The target is a bacterial DNA-binding transcriptional regulator of the MarR family: MVKKTRGGTLLSQVHQVCGRVWNKILRENDMADLEGARGRIIFALWGKDGVPIKTLCEKTSLDKSTLTGIIDRLERDGYVERKSSETDKRSTLISLTGKEQEFAKIIQKVSTQMNKIFYKGFSDDEIIQFEEMLARILENCKEAE

The starting binder is an antibody Fv, numbered sequentially along its heavy (H:) and light (L:) chains: VH: QVQLQESGPGLVKPSETLSLTCTVSGFSADSGVWHWVRQAPGKGLEWLGVIASKGAKLYNTPFTSRLTISVDTSKNQFSLKLSSVTAADTAVYYCAREDDNLLEHWGQGTLVTVSS VL: EIVLTQSPDFQSVTPKEKVTITCRASQSIFMGLHWYQQKPDQSPKLLIKHLSELQSGIPSRFSGSGSGTDFTLTINSLEAEDAATYYCQQNFYLPLTFGQGTKLEIK

Computed backbone of the complex, before any changes:
Amino acid sequence: MVKKTRGGTLLSQVHQVCGRVWNKILRENDMADLEGARGRIIFALWGKDGVPIKTLCEKTSLDKSTLTGIIDRLERDGYVERKSSETDKRSTLISLTGKEQEFAKIIQKVSTQMNKIFYKGFSDDEIIQFEEMLARILENCKEAE
Amino acid sequence: QVQLQESGPGLVKPSETLSLTCTVSGFSADSGVWHWVRQAPGKGLEWLGVIASKGAKLYNTPFTSRLTISVDTSKNQFSLKLSSVTAADTAVYYCAREDDNLLEHWGQGTLVTVSS
Amino acid sequence: EIVLTQSPDFQSVTPKEKVTITCRASQSIFMGLHWYQQKPDQSPKLLIKHLSELQSGIPSRFSGSGSGTDFTLTINSLEAEDAATYYCQQNFYLPLTFGQGTKLEIK
């Protein structure tokens, strides 16, 4: 019954465009320390306990030399720390130190603004229906892994 | 001044359907987002599902086959039905209103015991 | 589903002491971690939202922090009325999930 559909393409486009809007909102809220590559690294580390540099390159789309330079500066400024991986002692893991919490209220404000843009014109019912459908798709994909 | 009150039978026999109603007061006729959460005796909290005022709903995965949440805006009520209950469904059941994506307003809870 | 694991399950504490409760998420939930207090025979009460933001009316002795998958609720100088069970809760992913709870009793 289902014909050729556009859901996957739309999800990819939404993700890309929403990322650009997020960065714009950060700039509008004087979040210079979180703009550009510096911010991408901090957000990629947010909520993580040690991330290999290779993984950060992949998540941030930065080459290793650029990433390493920004990490050096973030470490000097007290935002990140390096440590050896317990599973591979030759690997370096990057973690946030907790200093990024200075931006916690501003990040919450930015998230609220983003949420208002994302769901502009949606009713509570439309939001719940949308999220229920996404949850079903996610479950279907997990079962096929 | 949102107030929530759960009501329903306190005792349900195994294999039957548990049925509860949450009565809302102090809330306008506008849309709202309403949750059910339960707590087995001496245990932690378990989220069951959510419903909006026009009936859109989402259930926690283990309950999708047994759970029905519905809303009756004319009575300012929403309800929960859980079919094929067992002793494992014995719990205090709470209704809650979502405010700013958080469960800020809770009913007092009602104990439902599943026993022969 | 996101599993939240609290530690300790139970703690007997003396008034005025500092109490630390941890919550570990099975994967990153960013700022979507919240803390509830539940006193005996009462409904849960929201204490802290979005890691560290105190709800209105909550005493300043309560604080929250976190990084990555590890989150902490701190009570800096315990009062007798703080005897309760504390739950962390995440709403970043569906389904909403709670930690198993940490019960604090006054010694």

Nothing here has been measured, and all structures and outcomes are computed predictions.

If arginine in place of H:Leu58 and aspartate in place of L:Ser52 are introduced, the predicted verdict for binding is improvement. In CDR-H2, the leucine rests against the target's Glu131 and Glu132, whereas arginine forms a salt bridge with Glu132. In CDR-L2, the serine has no lasting partner, but aspartate pairs with the target's Lys105, as does its neighbour L:Glu53. The new charge pairs seem to outweigh some lost packing on the target's Ile107 and Ile128, though neither swap can be credited alone. Both enter the parent sequence, the best design so far.

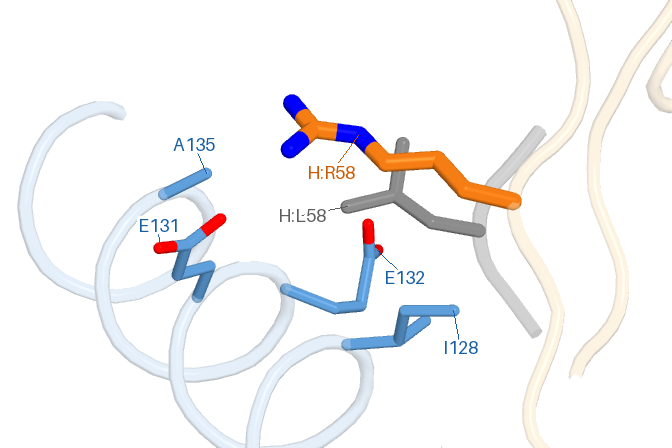
Arginine (orange) in place of H:Leu58 (gray), with the target's Ile128, Glu131, Glu132 and Ala135 in blue. In every panel, a dashed line is a polar contact in that particular model; the description keeps to bonds found in a majority of the models.

A variant with asparagine in place of H:Ala52 and threonine in place of L:His50 is built from the parent sequence. Toward the target, it is predicted to be much the weaker binder. In the parent, the alanine sits against the target's Asp124 and Asp125, and the histidine hydrogen-bonds to its Gln108. The variant cannot be placed reliably, so its contacts are unknown. Asparagine may crowd a spot suited to a methyl group, but either swap could be responsible, and both are dropped.

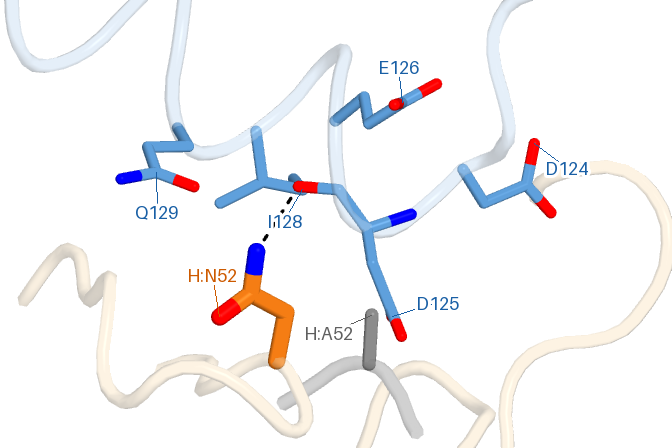
Asparagine in place of H:Ala52, near the target's Asp124, Asp125 and Ile128.

For the variant with arginine in place of H:Gly55 and serine in place of L:Asp52, the computed strength of binding shrinks sharply. The glycine's backbone hydrogen-bonds to the target's Asp125, and the aspartate supplies a salt bridge to its Lys105. No trustworthy arrangement of the new complex emerges. Serine cannot form that bridge, and arginine may disturb a backbone shape that comes easily to glycine. The parent sequence stands.

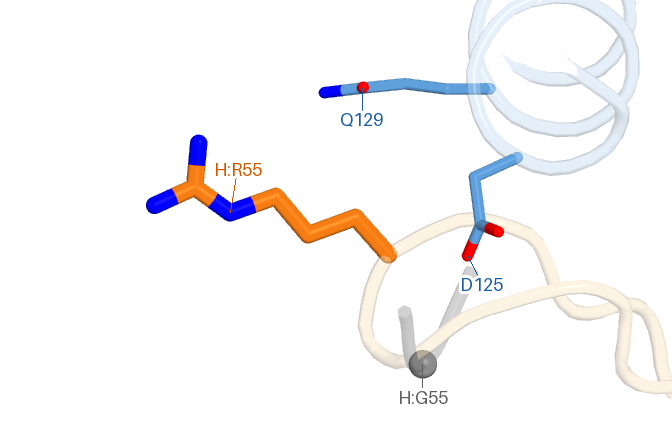
Arginine in place of H:Gly55, overlaid on the parent's pose beside the target's Asp125 and Gln129.

The complex formed by the target and the binder bearing tyrosine in place of L:Leu51 is predicted to be tighter than with the parent sequence. Leucine makes no consistent contact from this CDR-L2 position, while tyrosine lies against the target's Lys105. Nearby, L:Met31 regains its contact with the target's Ile107. The ring probably offers a broad surface for the hydrocarbon stretch of the lysine. This single swap is carried forward.

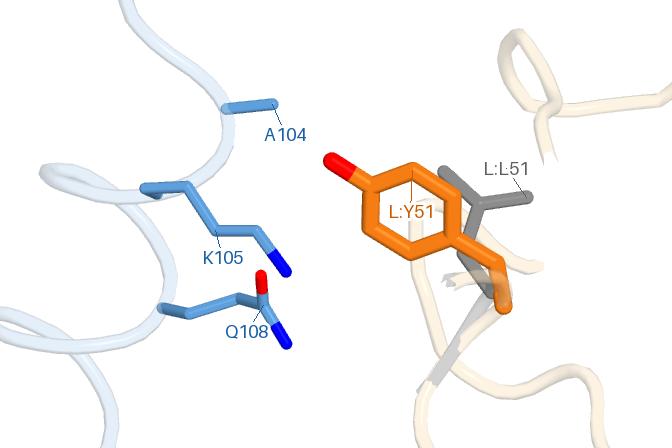
Tyrosine in place of L:Leu51, with the target's Ala104, Lys105 and Gln108.

Tyrosine in place of H:Ser53 and phenylalanine in place of L:Tyr51: by prediction, a far poorer binder than the parent sequence. The serine's backbone hydrogen bond to the target's Asp125 gives way to a glancing contact. On the light chain, the ring loses its hydroxyl and leans on the target's Ala104 instead of Lys105. The lost hydrogen bond is a plausible cause, but the shifted ring may also matter. Neither swap is kept.

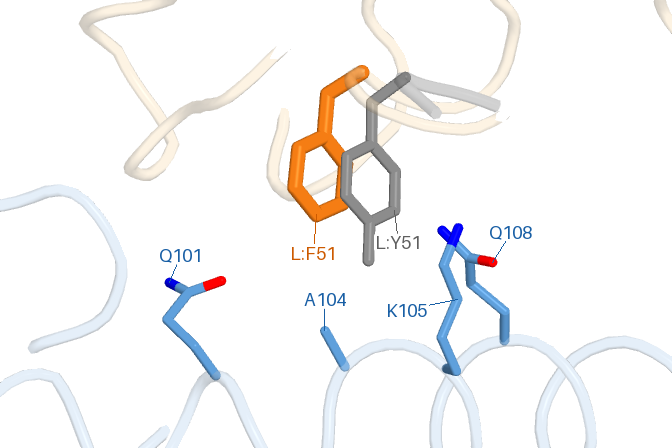
Phenylalanine in place of L:Tyr51, with the target's Gln101, Ala104, Lys105 and Gln108.

With serine in place of H:Asp30 and glycine in place of H:Ala52, the modelled affinity is seemingly about the same as the parent's. Position H:30, in CDR-H1, has no stable contact with either side chain. Glycine gives up the alanine's packing on the target's Asp124 and Asp125 and only grazes Asp125 and Ile128, so the methyl group appears dispensable in this pairing. The parent sequence is unchanged.

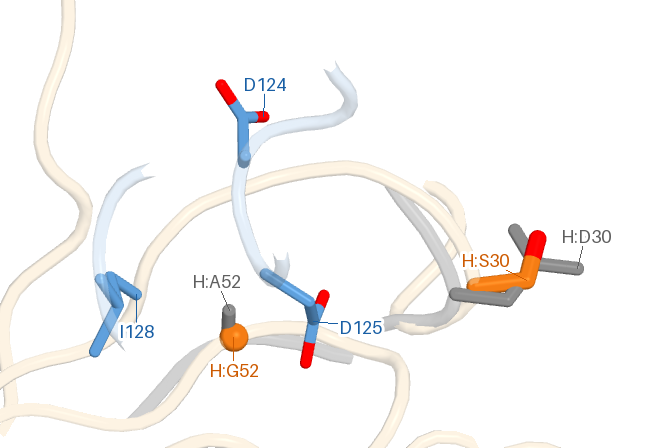
Glycine in place of H:Ala52 and serine in place of H:Asp30, with the target's Asp124, Asp125 and Ile128.

If isoleucine is introduced in place of L:Tyr51, the predicted verdict for binding is severe impairment. The packing on the target's Lys105 disappears with nothing to replace it, and L:Met31 again loses the target's Ile107. Since this is the only swap, it shows how much the position matters. Isoleucine and leucine both fail to engage, suggesting that the ring's reach and shape count for more than hydrophobicity alone. Tyrosine stays.

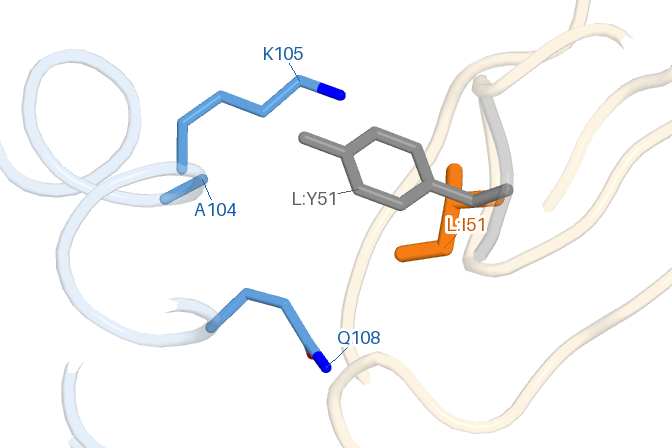
Isoleucine in place of L:Tyr51, with the target's Ala104, Lys105 and Gln108.

Built from the parent sequence with tyrosine in place of H:Ser53 and histidine in place of H:Lys54, the next variant is expected to be a much weaker binder. Both original residues hydrogen-bond to the target's Asp125 through their backbones, and the lysine also packs against it. The variant has no dependable pose to inspect, but two adjacent rings might distort the loop around that aspartate. Both swaps are discarded.

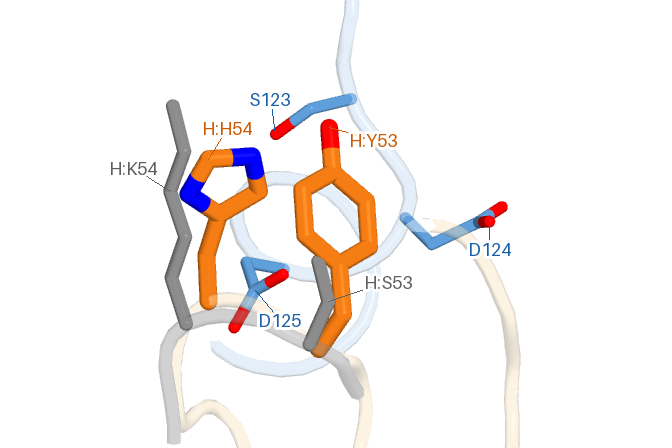
Tyrosine in place of H:Ser53 and histidine in place of H:Lys54, overlaid on the parent's pose by the target's Ser123, Asp124 and Asp125.

For the variant with glutamate in place of H:Asp99 and phenylalanine in place of L:Met31, the predicted strength of binding persists at about the same level. Neither acid at H:99, in CDR-H3, holds a contact. In CDR-L1, phenylalanine keeps the methionine's contacts with the target's Ala104, Ile107 and Gln108 and adds Trp46, but L:Tyr51 comes away from the target's Lys105. Gain and loss may cancel, and the parent sequence is retained.

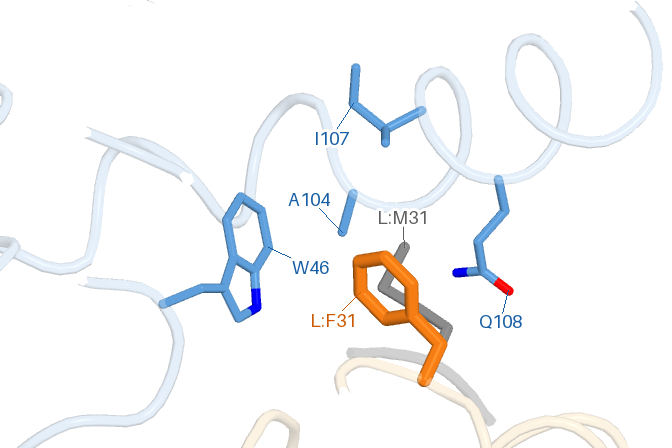
Phenylalanine in place of L:Met31, with the target's Trp46, Ala104, Ile107 and Gln108.

The complex with a binder bearing glycine in place of H:Ala52 and aspartate in place of L:Tyr51 is computed to be far looser than the parent's. Glycine again only brushes the target's Asp125 and Ile128. Aspartate loses the ring's contact with the target's Lys105 and, despite its opposite charge, forms no salt bridge. Because the glycine is tolerated in an earlier pairing, losing tyrosine is the likelier cause. Neither swap goes forward.

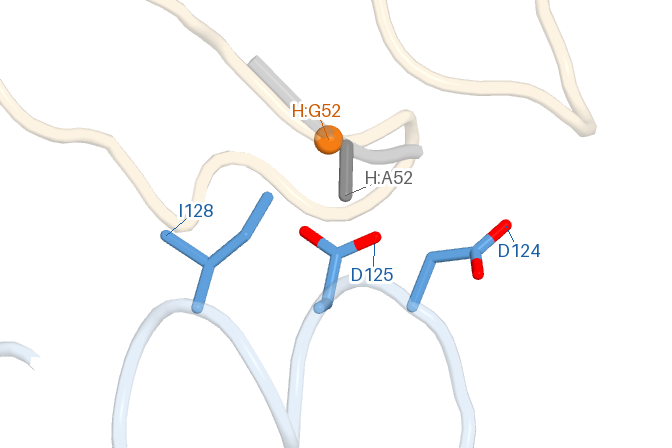
Glycine in place of H:Ala52, with the target's Asp124, Asp125 and Ile128.

Asparagine in place of L:His50 and leucine in place of L:Pro95: a better predicted binder than the parent sequence. By now the histidine only skims the target's Lys105 and Gln108, and asparagine just skims Gln108. Neither residue at L:95, in CDR-L3, makes steady contact, but the adjacent L:Leu94 now settles against the target's Glu131. Removing proline may let the loop adjust, though the swapped residues' own contacts do not explain the gain. Both swaps join the parent sequence.

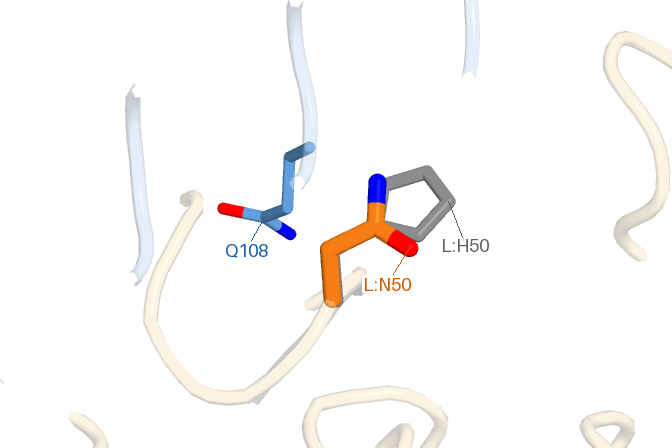
Asparagine in place of L:His50, beside the target's Gln108.

With glutamate in place of H:Ser53 and histidine in place of L:Phe30, the computed affinity appears far lower than the parent's. In the parent, the serine bonds to the target's Asp125 through both backbone and side chain, while the phenylalanine nestles against the target's Phe43 and Trp46. The variant's placement is too uncertain to read. Glutamate could repel the aspartate, and the more polar histidine may suit the aromatic patch less well. Both are set aside.

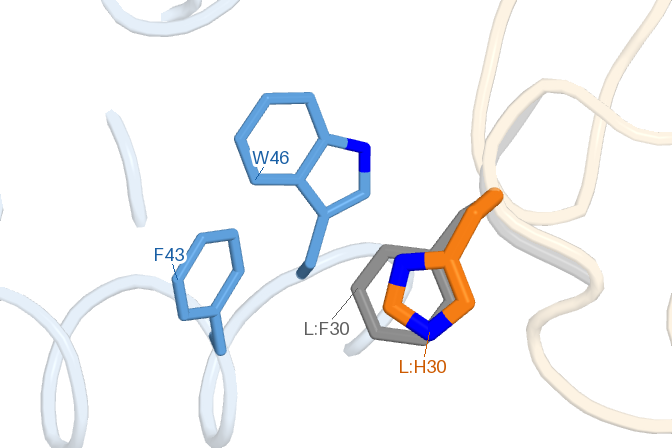
Histidine in place of L:Phe30, overlaid on the parent's pose with the target's Phe43 and Trp46.

If glycine is introduced in place of both H:Ser53 and L:Leu94, the expected verdict for binding is impairment. At H:53 the backbone bond to the target's Asp125 survives, but the hydroxyl's bond is gone. At L:94 the packing on the target's Glu131 vanishes. Either loss could contribute, as could the added flexibility in the loops, and the parent sequence keeps both side chains.

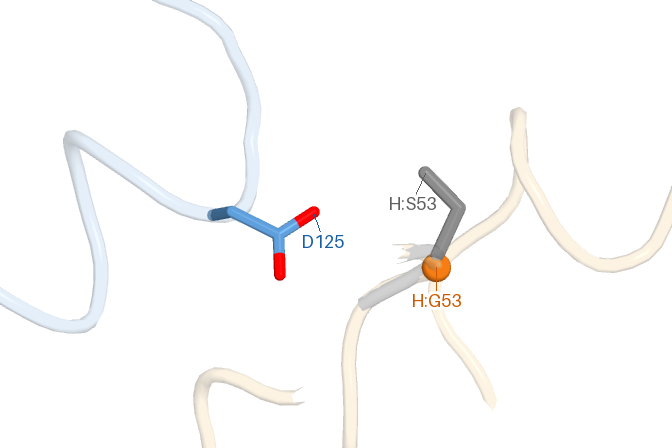
Glycine in place of H:Ser53, beside the target's Asp125.

A variant with lysine in place of H:Ser53 and asparagine in place of H:Gly55 is built from the parent sequence, and it is modelled as the weaker binder. Lysine rests against the target's Asp125 without the serine's hydrogen bonds, and asparagine trades the glycine's backbone bond for a faint touch on the target's Gln129. H:Lys54 also lets go of Asp125 and H:Ala52 leaves the target's Asp124, although H:Val33 regains its Ile128. A complementary charge apparently cannot make up for the disrupted hydrogen bonds, so neither swap is kept.

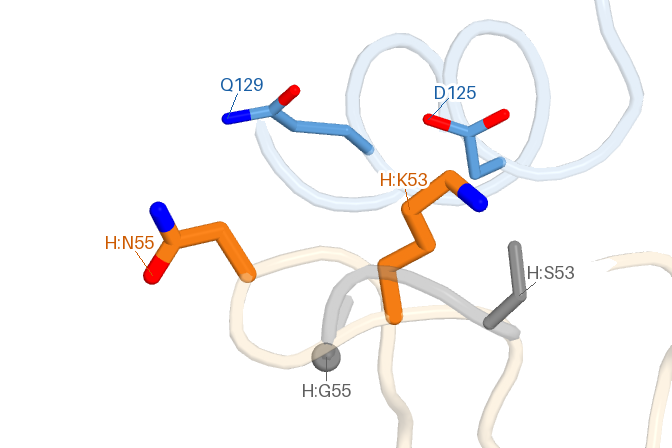
Lysine in place of H:Ser53 and asparagine in place of H:Gly55, with the parent overlaid on the new pose near the target's Asp125 and Gln129.

The best design overall carries H:Arg58, L:Asn50, L:Tyr51, L:Asp52 and L:Leu95. Its interface is modelled with confidence, and it is predicted to bind far better than the start.

Its sequence is: VH: QVQLQESGPGLVKPSETLSLTCTVSGFSADSGVWHWVRQAPGKGLEWLGVIASKGAKRYNTPFTSRLTISVDTSKNQFSLKLSSVTAADTAVYYCAREDDNLLEHWGQGTLVTVSS VL: EIVLTQSPDFQSVTPKEKVTITCRASQSIFMGLHWYQQKPDQSPKLLIKNYDELQSGIPSRFSGSGSGTDFTLTINSLEAEDAATYYCQQNFYLLLTFGQGTKLEIK

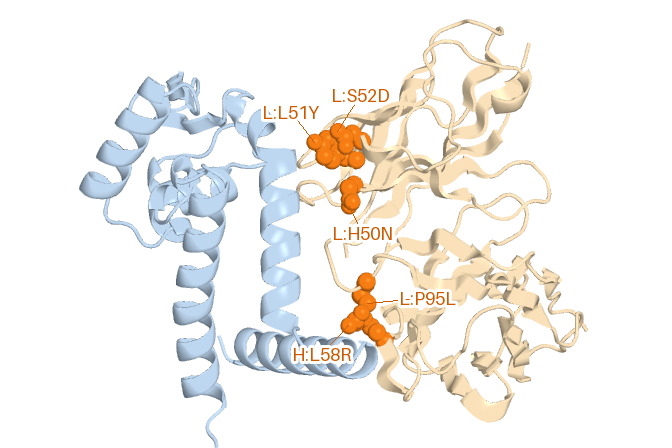
The whole final complex, with the target in pale blue, the binder in pale orange and the side chains that differ from the start as orange spheres.

Against this target, the predictions favor a compact CDR-H2 loop that surrounds the target's Asp125 with backbone hydrogen bonds from H:53 through H:56. That means a small residue at H:52, serine at H:53 and glycine at H:55. They also favor complementary charges, with arginine at H:58 for the target's Glu131 and Glu132 and aspartate at L:52 for its Lys105.

The clearest single preference is tyrosine at L:51, lying along the target's helix at Ala104, Lys105 and Gln108. Hydrophobic side chains at L:30 and L:31 cover the target's Phe43, Trp46 and Ile107, while L:Leu94 reaches its Glu131 once L:Asn50 and L:Leu95 arrive together. What the predictions discourage is an aliphatic or acidic residue at L:51 and, on the less direct evidence of paired swaps, extra bulk or charge at the small positions around the target's Asp125.